# Nanobody swaps against a Mesobacillus zeae helix-turn-helix protein

The target is a helix-turn-helix domain containing protein from Mesobacillus zeae.

Target sequence: MKSAGRLEAKYLKNRRRYIYTAMDNVKEVEWHWSAPDVIAFQELWEAGISIKDIAAYFKQSELSVFLLSLDRLSKDKITPREGWNIW

Starting nanobody, numbered sequentially rather than by an antibody scheme: QVQLVESGGGLVQAGGSLRLSCAASGFTFRGLFMWWYRQAPGKEREWVAAITWDDNFSWYADSVKGRFTISRDNAKNTVYLQMNSLKPEDTAVYYCNVSQLDEGGELIYYWGQGTQVTVSA

A model of the two together, with the target as the first chain:
């Protein structure tokens, strides 16, 4: 990386705002799930079993299970849960 | 190939107990969960309890927590539902279910024929 033009751009960007980066302290998220585990997750989800209990079963963080739920919801593979309680 | 047979249903007075059994045959270790469901007349089928095939995890619907207990005996390929403190609203046909993956990776459900539980006031 080089040039005065790029240095100028960095300066202007820093003066404009403070940037917050979400989830920058998150570690050990499981991004890879076997097909059988995805299916098992979906069965437990449709029964209304809590994310906490699902995470305990898979021995995964609640965040990993929550992220899987968002993936399956965005792809219309599971039913949205009613109310404000997503946990 | 897989067959599930429920037994143990009957007529009982409120406050009483029943123990349901679900005997499995032709079953492989590729099942995901074993479930108890129930369906009352004019109602949608609802899950009641679930147990893992080979781990010690179990879950209950809120309506039965503290009253019902699911268990299994792997040597007998049998799942049990102990139902205590029965209420008239527990009246239903109770079904056991196993979910399994077929050879193509698709989910298959195996159901028993059900056993009637009737709880009189």
């Amino acid at each position: 990386m080089k040039s005065a033009g790029r240095l100028e751009a960095k300066y202007l960007k820093n003066r404009r705002r403070y940037i917050y980066t979400a989830m920058d302290n998150v570690k050990e998220v499981e991004w890879h799930w076997s097909a059988p585990d995805v299916i098992a997750f979906q069965e437990l989800w449709e029964a209304g079993i809590s994310i906490k209990d699902i995470a305990a079963y898979f021995k995964q963080s609640e965040l990993s299970v929550f992220l899987l739920s968002l993936d399956r919801l965005s792809k219309d593979k599971i039913t949205p849960r009613e109310g404000w309680n997503i946990w | 190939q897989v067959q599930l047979v429920e037994s143990g249903g009957g007529l009982v007075q409120a406050g009483g107990s029943l123990r349901l059994s679900c005997a499995a045959s032709g079953f492989t270790f590729r099942g995901l969960f074993m479930w108890w469901y129930r369906q009352a007349p004019g109602k949608e089928r609802e899950w009641v309890a679930a147990i893992t095939w080979d781990d010690n995890f179990s879950w209950y619907a809120d309506s039965v927590k503290g009253r019902f207990t699911i268990s299994r005996d792997n040597a007998k390929n049998t799942v049990y539902l102990q139902m205590n403190s029965l209420k008239p609203e527990d009246t239903a046909v109770y079904y056991c279910n196993v979910s399994q993956l077929d050879e193509g990776g698709e989910l298959i459900y195996y159901w028993g024929q059900g056993t009637q539980v009737t709880v009189s006031a």

All structures and binding effects here are computed predictions, not measurements.

## p.Ser99Asp and p.Gly105Asp

Q: What do two new aspartates in the binder's CDR3 loop do?

A: The variant scores above the start and becomes the reference, the design that later swaps build on. Asp105 brushes target Ala35, Pro36 and Ile39, where glycine grazes only Ile39. Asp99 trades serine's hydrogen bond to target Glu43 for a like-charge pairing, and binder Trp35 stops packing against Glu43. These contacts do not readily explain the gain.

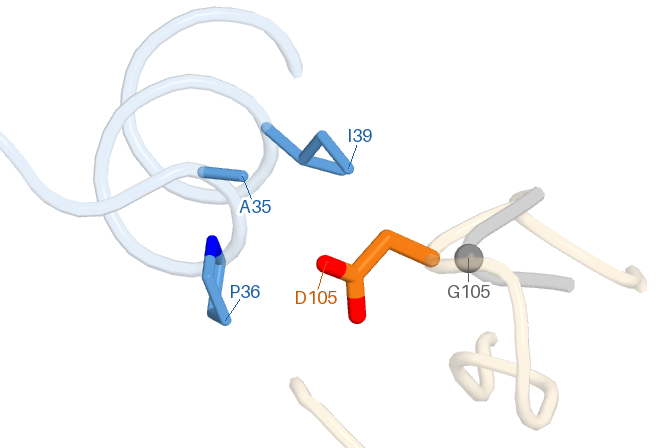
p.Gly105Asp beside target Ala35, Pro36 and Ile39, with the old side chain gray, the new orange and target residues blue. Each close-up shows one of several predicted models, with close polar atoms joined by dashes; only those that persist from model to model count as bonds in the text.

## p.Phe33Leu and p.Leu107Phe

Q: Can CDR1 and CDR3 exchange a phenylalanine and a leucine?

A: Predicted binding is far worse, with no reliable pose. In the reference, Phe33 rests against target Ala40, Glu43, Leu44 and Tyr57, and Leu107 against target Ile39 and Glu43. Both swaps stay hydrophobic, so shape may matter.

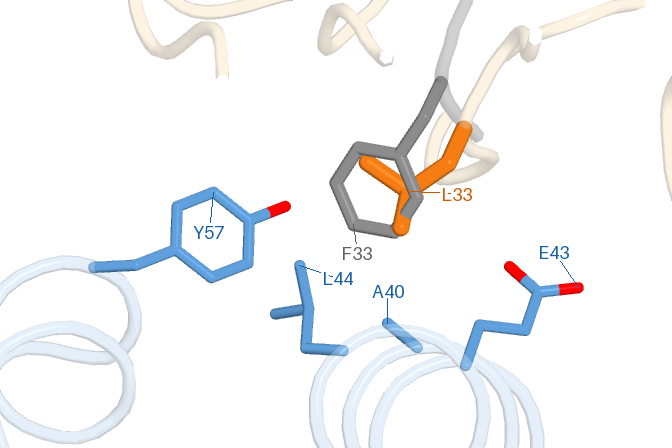
p.Phe33Leu with target Ala40, Glu43, Leu44 and Tyr57.

## p.Asp55Leu, p.Asp99Lys and p.Leu107Asn

Q: How does a CDR3 charge reversal fare alongside two polarity changes?

A: It scores far below the reference and cannot be placed confidently. Lysine could in principle complement target Glu43, but Leu107's hydrophobic side chain is removed too. In CDR2, the original Asp55 only grazes target Tyr57.

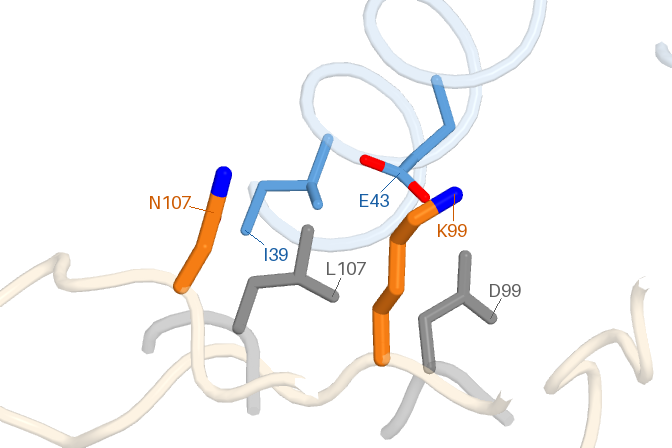
p.Leu107Asn and p.Asp99Lys, overlaid on the reference pose, with target Ile39 and Glu43.

## p.Phe57Tyr and p.Leu107Ile

Q: What follows from conservative swaps in CDR2 and CDR3?

A: The variant is predicted to bind far worse, and its pose is uncertain. Tyrosine adds a hydroxyl to the ring that meets target Ala56 and Tyr57, while isoleucine shifts a branch point beside target Ile39. Either might spoil the fit.

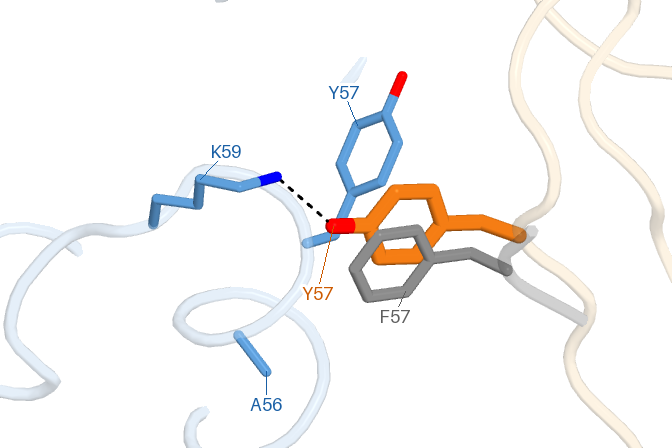
p.Phe57Tyr with target Ala56, Tyr57 and Lys59.

## p.Leu32Pro, p.Asp55Glu and p.Leu107Lys

Q: What if all three binding loops change together?

A: The result scores below the reference. Lys107 forms a salt bridge with target Glu43, which binder Trp35 meets again, but leucine's packing against target Ile39 disappears. Pro32 grazes target Ala40 and Tyr57 instead of Ile39 and Ala40, and Glu55 makes no lasting contact. The bridge may not repay the lost hydrophobic contact.

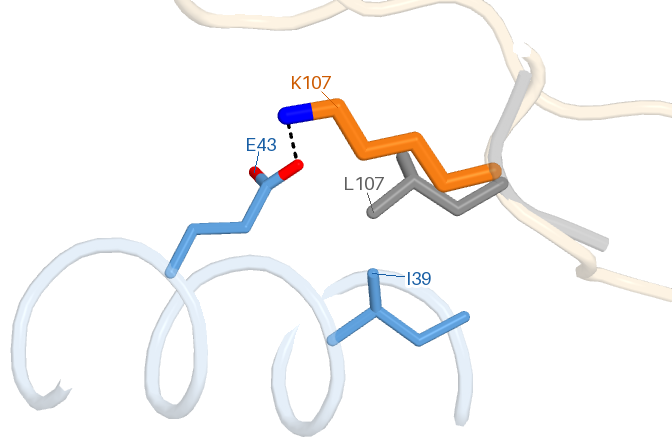
p.Leu107Lys with target Ile39 and Glu43.

## p.Phe57Pro, p.Asp99Ser and p.Leu101Val

Q: How do smaller side chains fare in CDR2 and CDR3?

A: They score about level with the reference, which stays. Pro57 keeps phenylalanine's contact with target Tyr57 but loses Ala56. Ser99 restores the hydrogen bond to target Glu43, Val101 covers target Pro36 and Ile39 as leucine does, and binder Leu32 settles against target Ala40. Gains and losses may cancel.

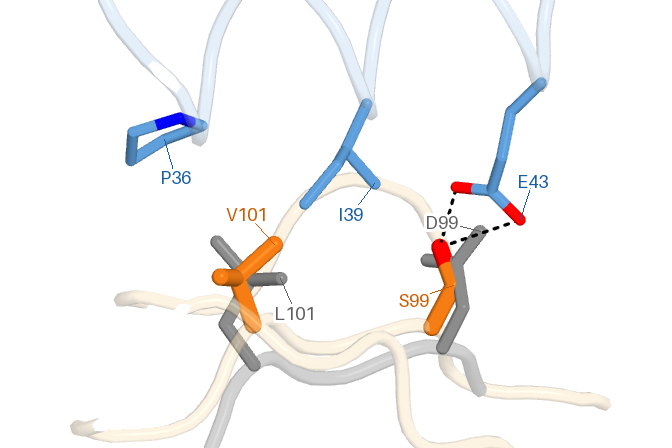
p.Leu101Val and p.Asp99Ser with target Pro36, Ile39 and Glu43.

## p.Leu101Pro and p.Asp105Glu

Q: What do a proline and a longer acid do in CDR3?

A: Predicted binding worsens. Pro101 loses leucine's hold on target Pro36 and Ile39, and Glu105 brushes only Ile39, no longer Ala35 or Pro36. Uncovering this hydrophobic patch plausibly outweighs new packing by binder Leu32, Trp35 and Asp99.

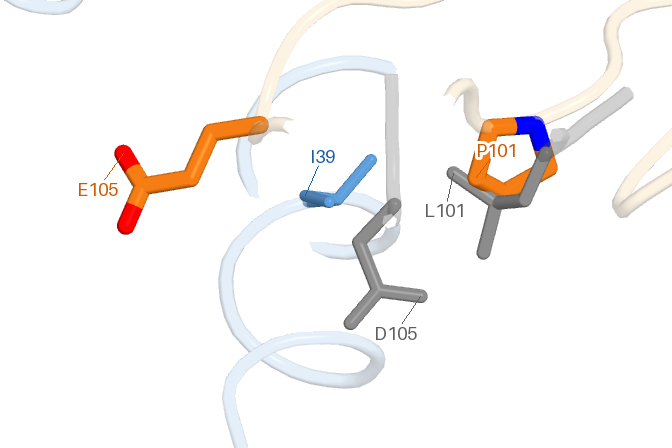
p.Asp105Glu and p.Leu101Pro with target Ile39, the old binder overlaid on the new pose.

## p.Phe33Gln, p.Thr52Arg and p.Leu107Pro

Q: What happens with glutamine in CDR1, arginine in CDR2 and proline in CDR3?

A: This variant scores far below the reference, without a dependable pose. Phe33 and Thr52 normally both meet target Tyr57, where long polar replacements may fit poorly. Proline could also distort the loop facing target Ile39.

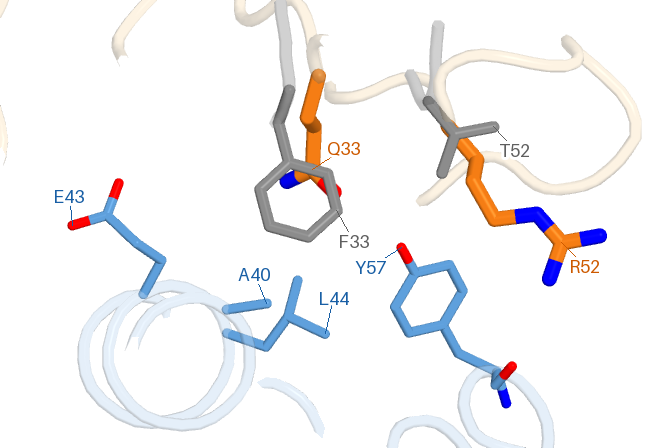
p.Phe33Gln and p.Thr52Arg, overlaid on the reference pose, with target Ala40, Glu43, Leu44 and Tyr57.

## p.Phe33Met and p.Trp59Leu

Q: Can other hydrophobic residues replace aromatic rings in CDR1 and CDR2?

A: These are predicted to bind far worse, and no clear pose emerges. Phe33 and Trp59 both lie against target Leu44 and Tyr57 in the reference, a surface that may need broad rings to cover it.

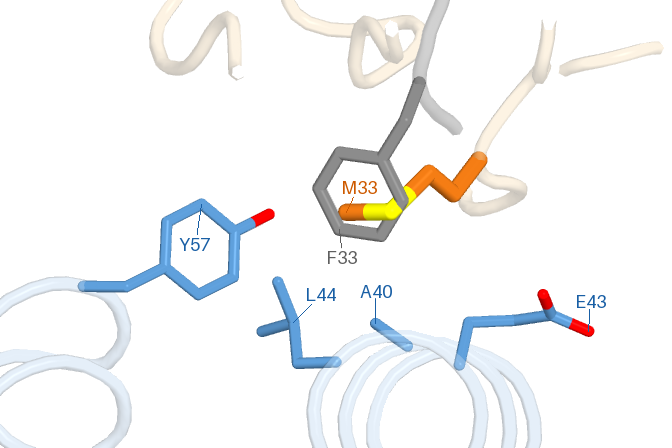
p.Phe33Met with target Ala40, Glu43, Leu44 and Tyr57.

## p.Leu101Val and p.Tyr109Lys

Q: What comes of pairing valine with a positive charge in CDR3?

A: The pair scores above the reference and is carried forward. Lys109 replaces tyrosine's hydrogen bond and packing at target Glu43 with a salt bridge. Val101 retains target Pro36 and Ile39, and binder Leu32 gains packing against target Ala40. Charge pairing that spares Leu107 may help, though neither swap is tested alone.

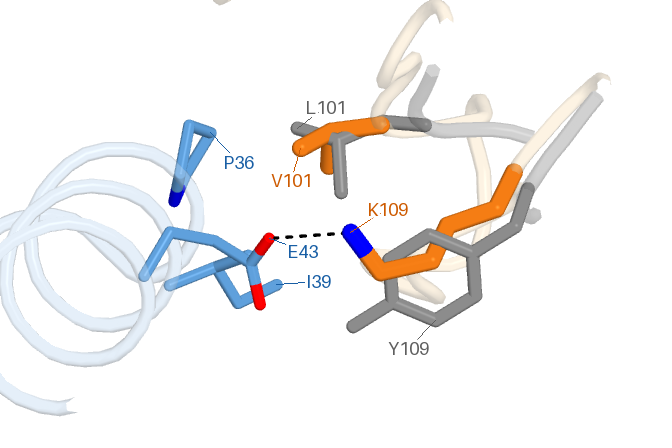
p.Leu101Val and p.Tyr109Lys with target Pro36, Ile39 and Glu43.

## p.Met34Thr, p.Thr52Ala and p.Asp55Thr

Q: What does trimming CDR1 and CDR2 while removing an acid do?

A: The variant is predicted to bind better and becomes the reference. Contacts hardly change: Ala52 still rests against target Tyr57, Thr55 still grazes it, and binder position 34 has no steady target partner. They leave the gain unexplained.

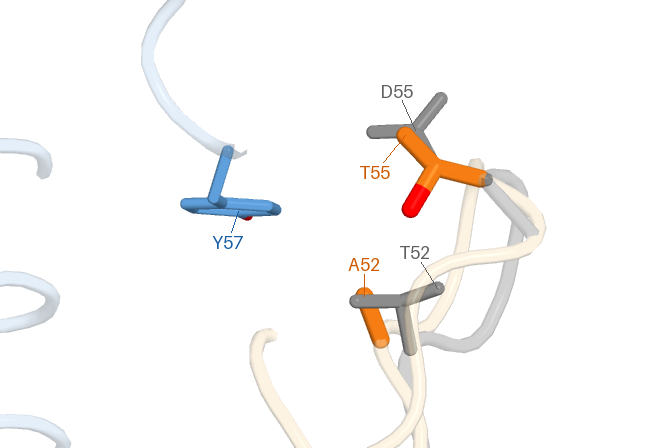
p.Thr52Ala and p.Asp55Thr with target Tyr57.

## p.Phe57Leu and p.Asp99Asn

Q: How do leucine in CDR2 and a neutral amide in CDR3 compare?

A: They score below the reference. Asn99 replaces the like-charge pairing at target Glu43 with a hydrogen bond, while binder Trp35 and Trp59 gain target Ile49 and Asp53, respectively. Leu57 keeps target Tyr57 but loses Ala56. That may cost something, although the Pro57 variant loses it too and holds level.

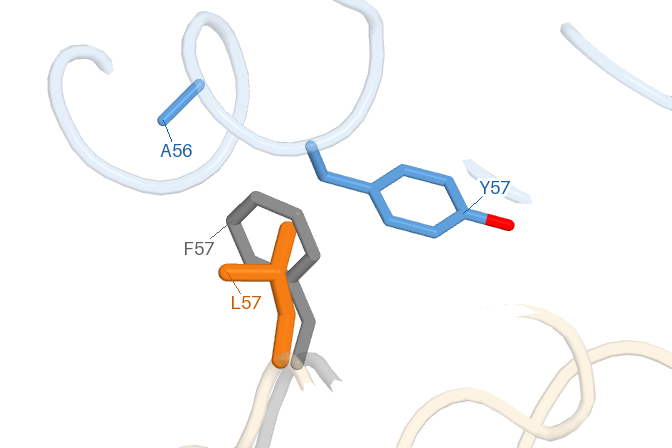
p.Phe57Leu with target Ala56 and Tyr57.

## p.Phe57Leu, p.Asp99Ala and p.Leu107Arg

Q: What if that leucine comes with alanine and arginine in CDR3?

A: Predicted binding is worse. Arg107 preserves packing against target Ile39 and Glu43 and adds a salt bridge to the latter. Ala99 only skims Glu43, and binder Trp35 hydrogen-bonds to it. Apart from Leu57 again missing target Ala56, the contacts offer little explanation.

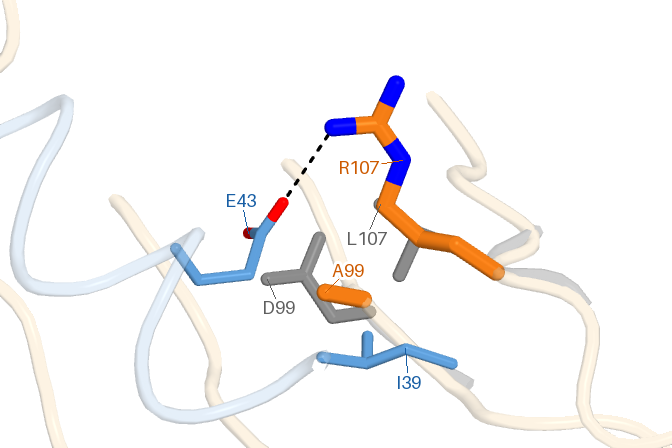
p.Leu107Arg and p.Asp99Ala with target Ile39 and Glu43.

## p.Phe33Pro and p.Asp99Val

Q: How does proline in CDR1 fare with valine in CDR3?

A: The combination scores far below the reference and lacks a trustworthy pose. Valine removes a negative charge near target Glu43, but proline removes the aromatic ring spanning target Ala40 to Leu44 and may bend the backbone.

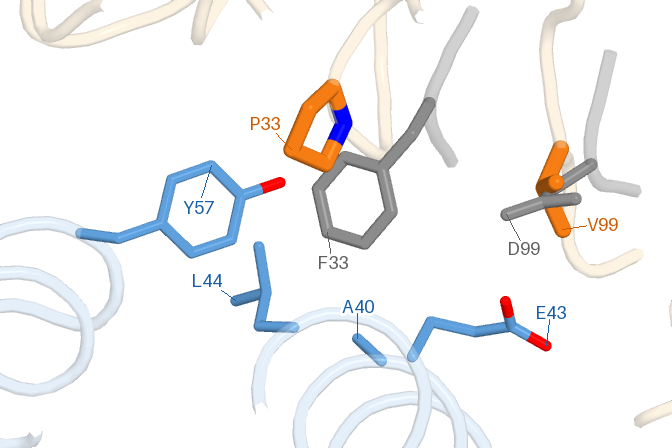
p.Phe33Pro and p.Asp99Val with target Ala40, Glu43, Leu44 and Tyr57.

## p.Phe33Val, p.Asp99Glu and p.Lys109Gln

Q: What about a smaller CDR1 residue and a more negative CDR3?

A: Binding is predicted to be far worse, with the pose unresolved. Valine probably cannot fill Phe33's space. Glutamine cannot form Lys109's salt bridge to target Glu43, and Glu99 might bring its charge nearer that acid.

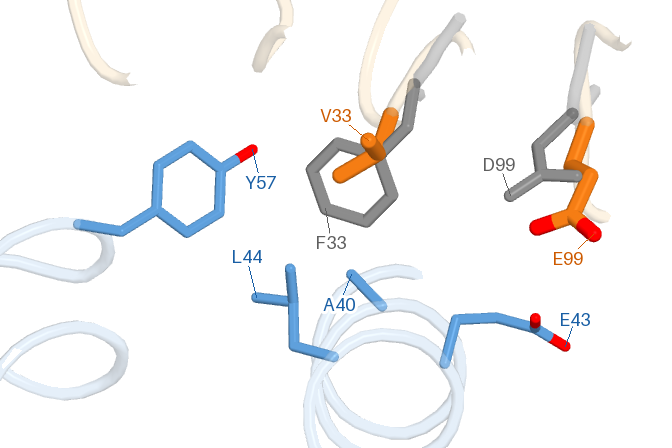
p.Phe33Val and p.Asp99Glu with target Ala40, Glu43, Leu44 and Tyr57.

## p.Leu32Ile and p.Ala52Phe

Q: What do altered branching in CDR1 and an added ring in CDR2 bring?

A: The variant scores far below the reference, with no convincing placement. Leu32 ordinarily meets target Ile39 and Ala40. Since little Ala52 already reaches target Tyr57, phenylalanine may crowd that spot.

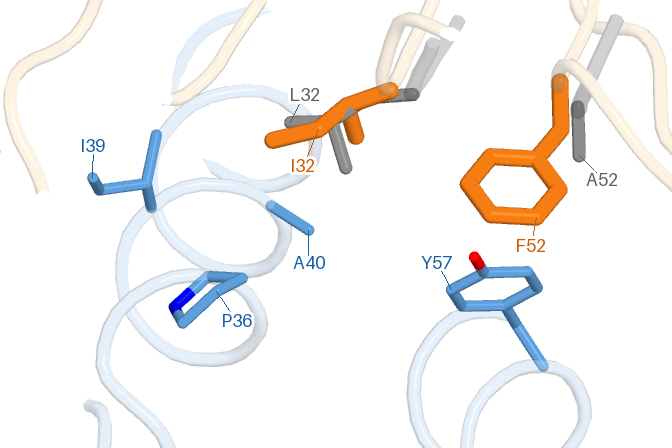
p.Leu32Ile and p.Ala52Phe with target Pro36, Ile39, Ala40 and Tyr57.

## p.Asp105Leu and p.Leu107Asn

Q: Can a leucine move to another CDR3 position?

A: This arrangement is predicted to bind far worse. Leu105 keeps target Ala35 and adds Val38. Asn107 retains target Ile39 but hydrogen-bonds to Glu43 instead of packing against it. Lost hydrophobic bulk may matter, though the contacts hardly explain so large a drop.

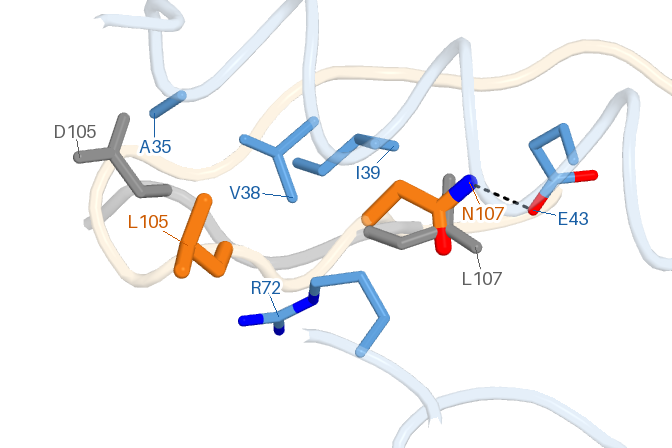
p.Asp105Leu and p.Leu107Asn with target Ala35, Val38, Ile39, Glu43 and Arg72, the old binder overlaid on the new pose.

## The resulting design and what the predictions favor

The best design carries p.Met34Thr, p.Thr52Ala, p.Asp55Thr, p.Ser99Asp, p.Leu101Val, p.Gly105Asp and p.Tyr109Lys. It scores far above the start, and its modelled interface is moderately confident.

Final sequence: QVQLVESGGGLVQAGGSLRLSCAASGFTFRGLFTWWYRQAPGKEREWVAAIAWDTNFSWYADSVKGRFTISRDNAKNTVYLQMNSLKPEDTAVYYCNVDQVDEGDELIKYWGQGTQVTVSA

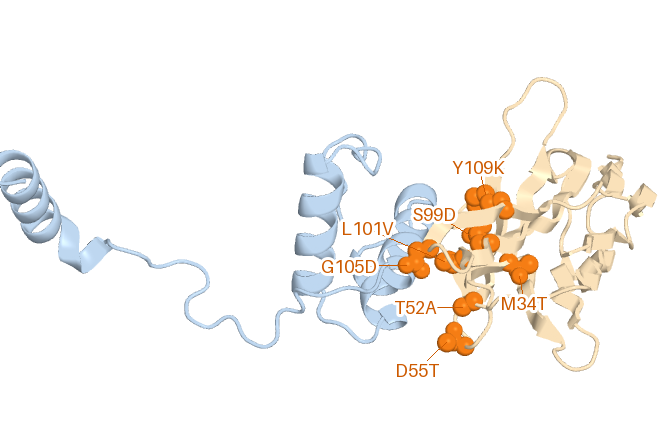
The final complex, with the target pale blue, the binder pale orange and side chains that differ from the start as orange spheres.

The predictions favor aromatic binder residues Phe33 and Trp59 over target Leu44 and Tyr57, with binder Phe57 alongside, and binder Trp35 and Trp47 around target Ala47. They also favor a small residue at binder position 52, valine or leucine at 101, and leucine at 107 against target Ile39. Binder Lys109 supplies a positive partner for target Glu43, while the value of binder Asp99 and Asp105 remains unexplained.

Because swaps always come in groups, individual effects are inferences. Still, every variant replacing Phe33 or Leu107 scores lower, even those gaining a salt bridge. The predictions also argue against bulk at binder position 52 and proline at 101.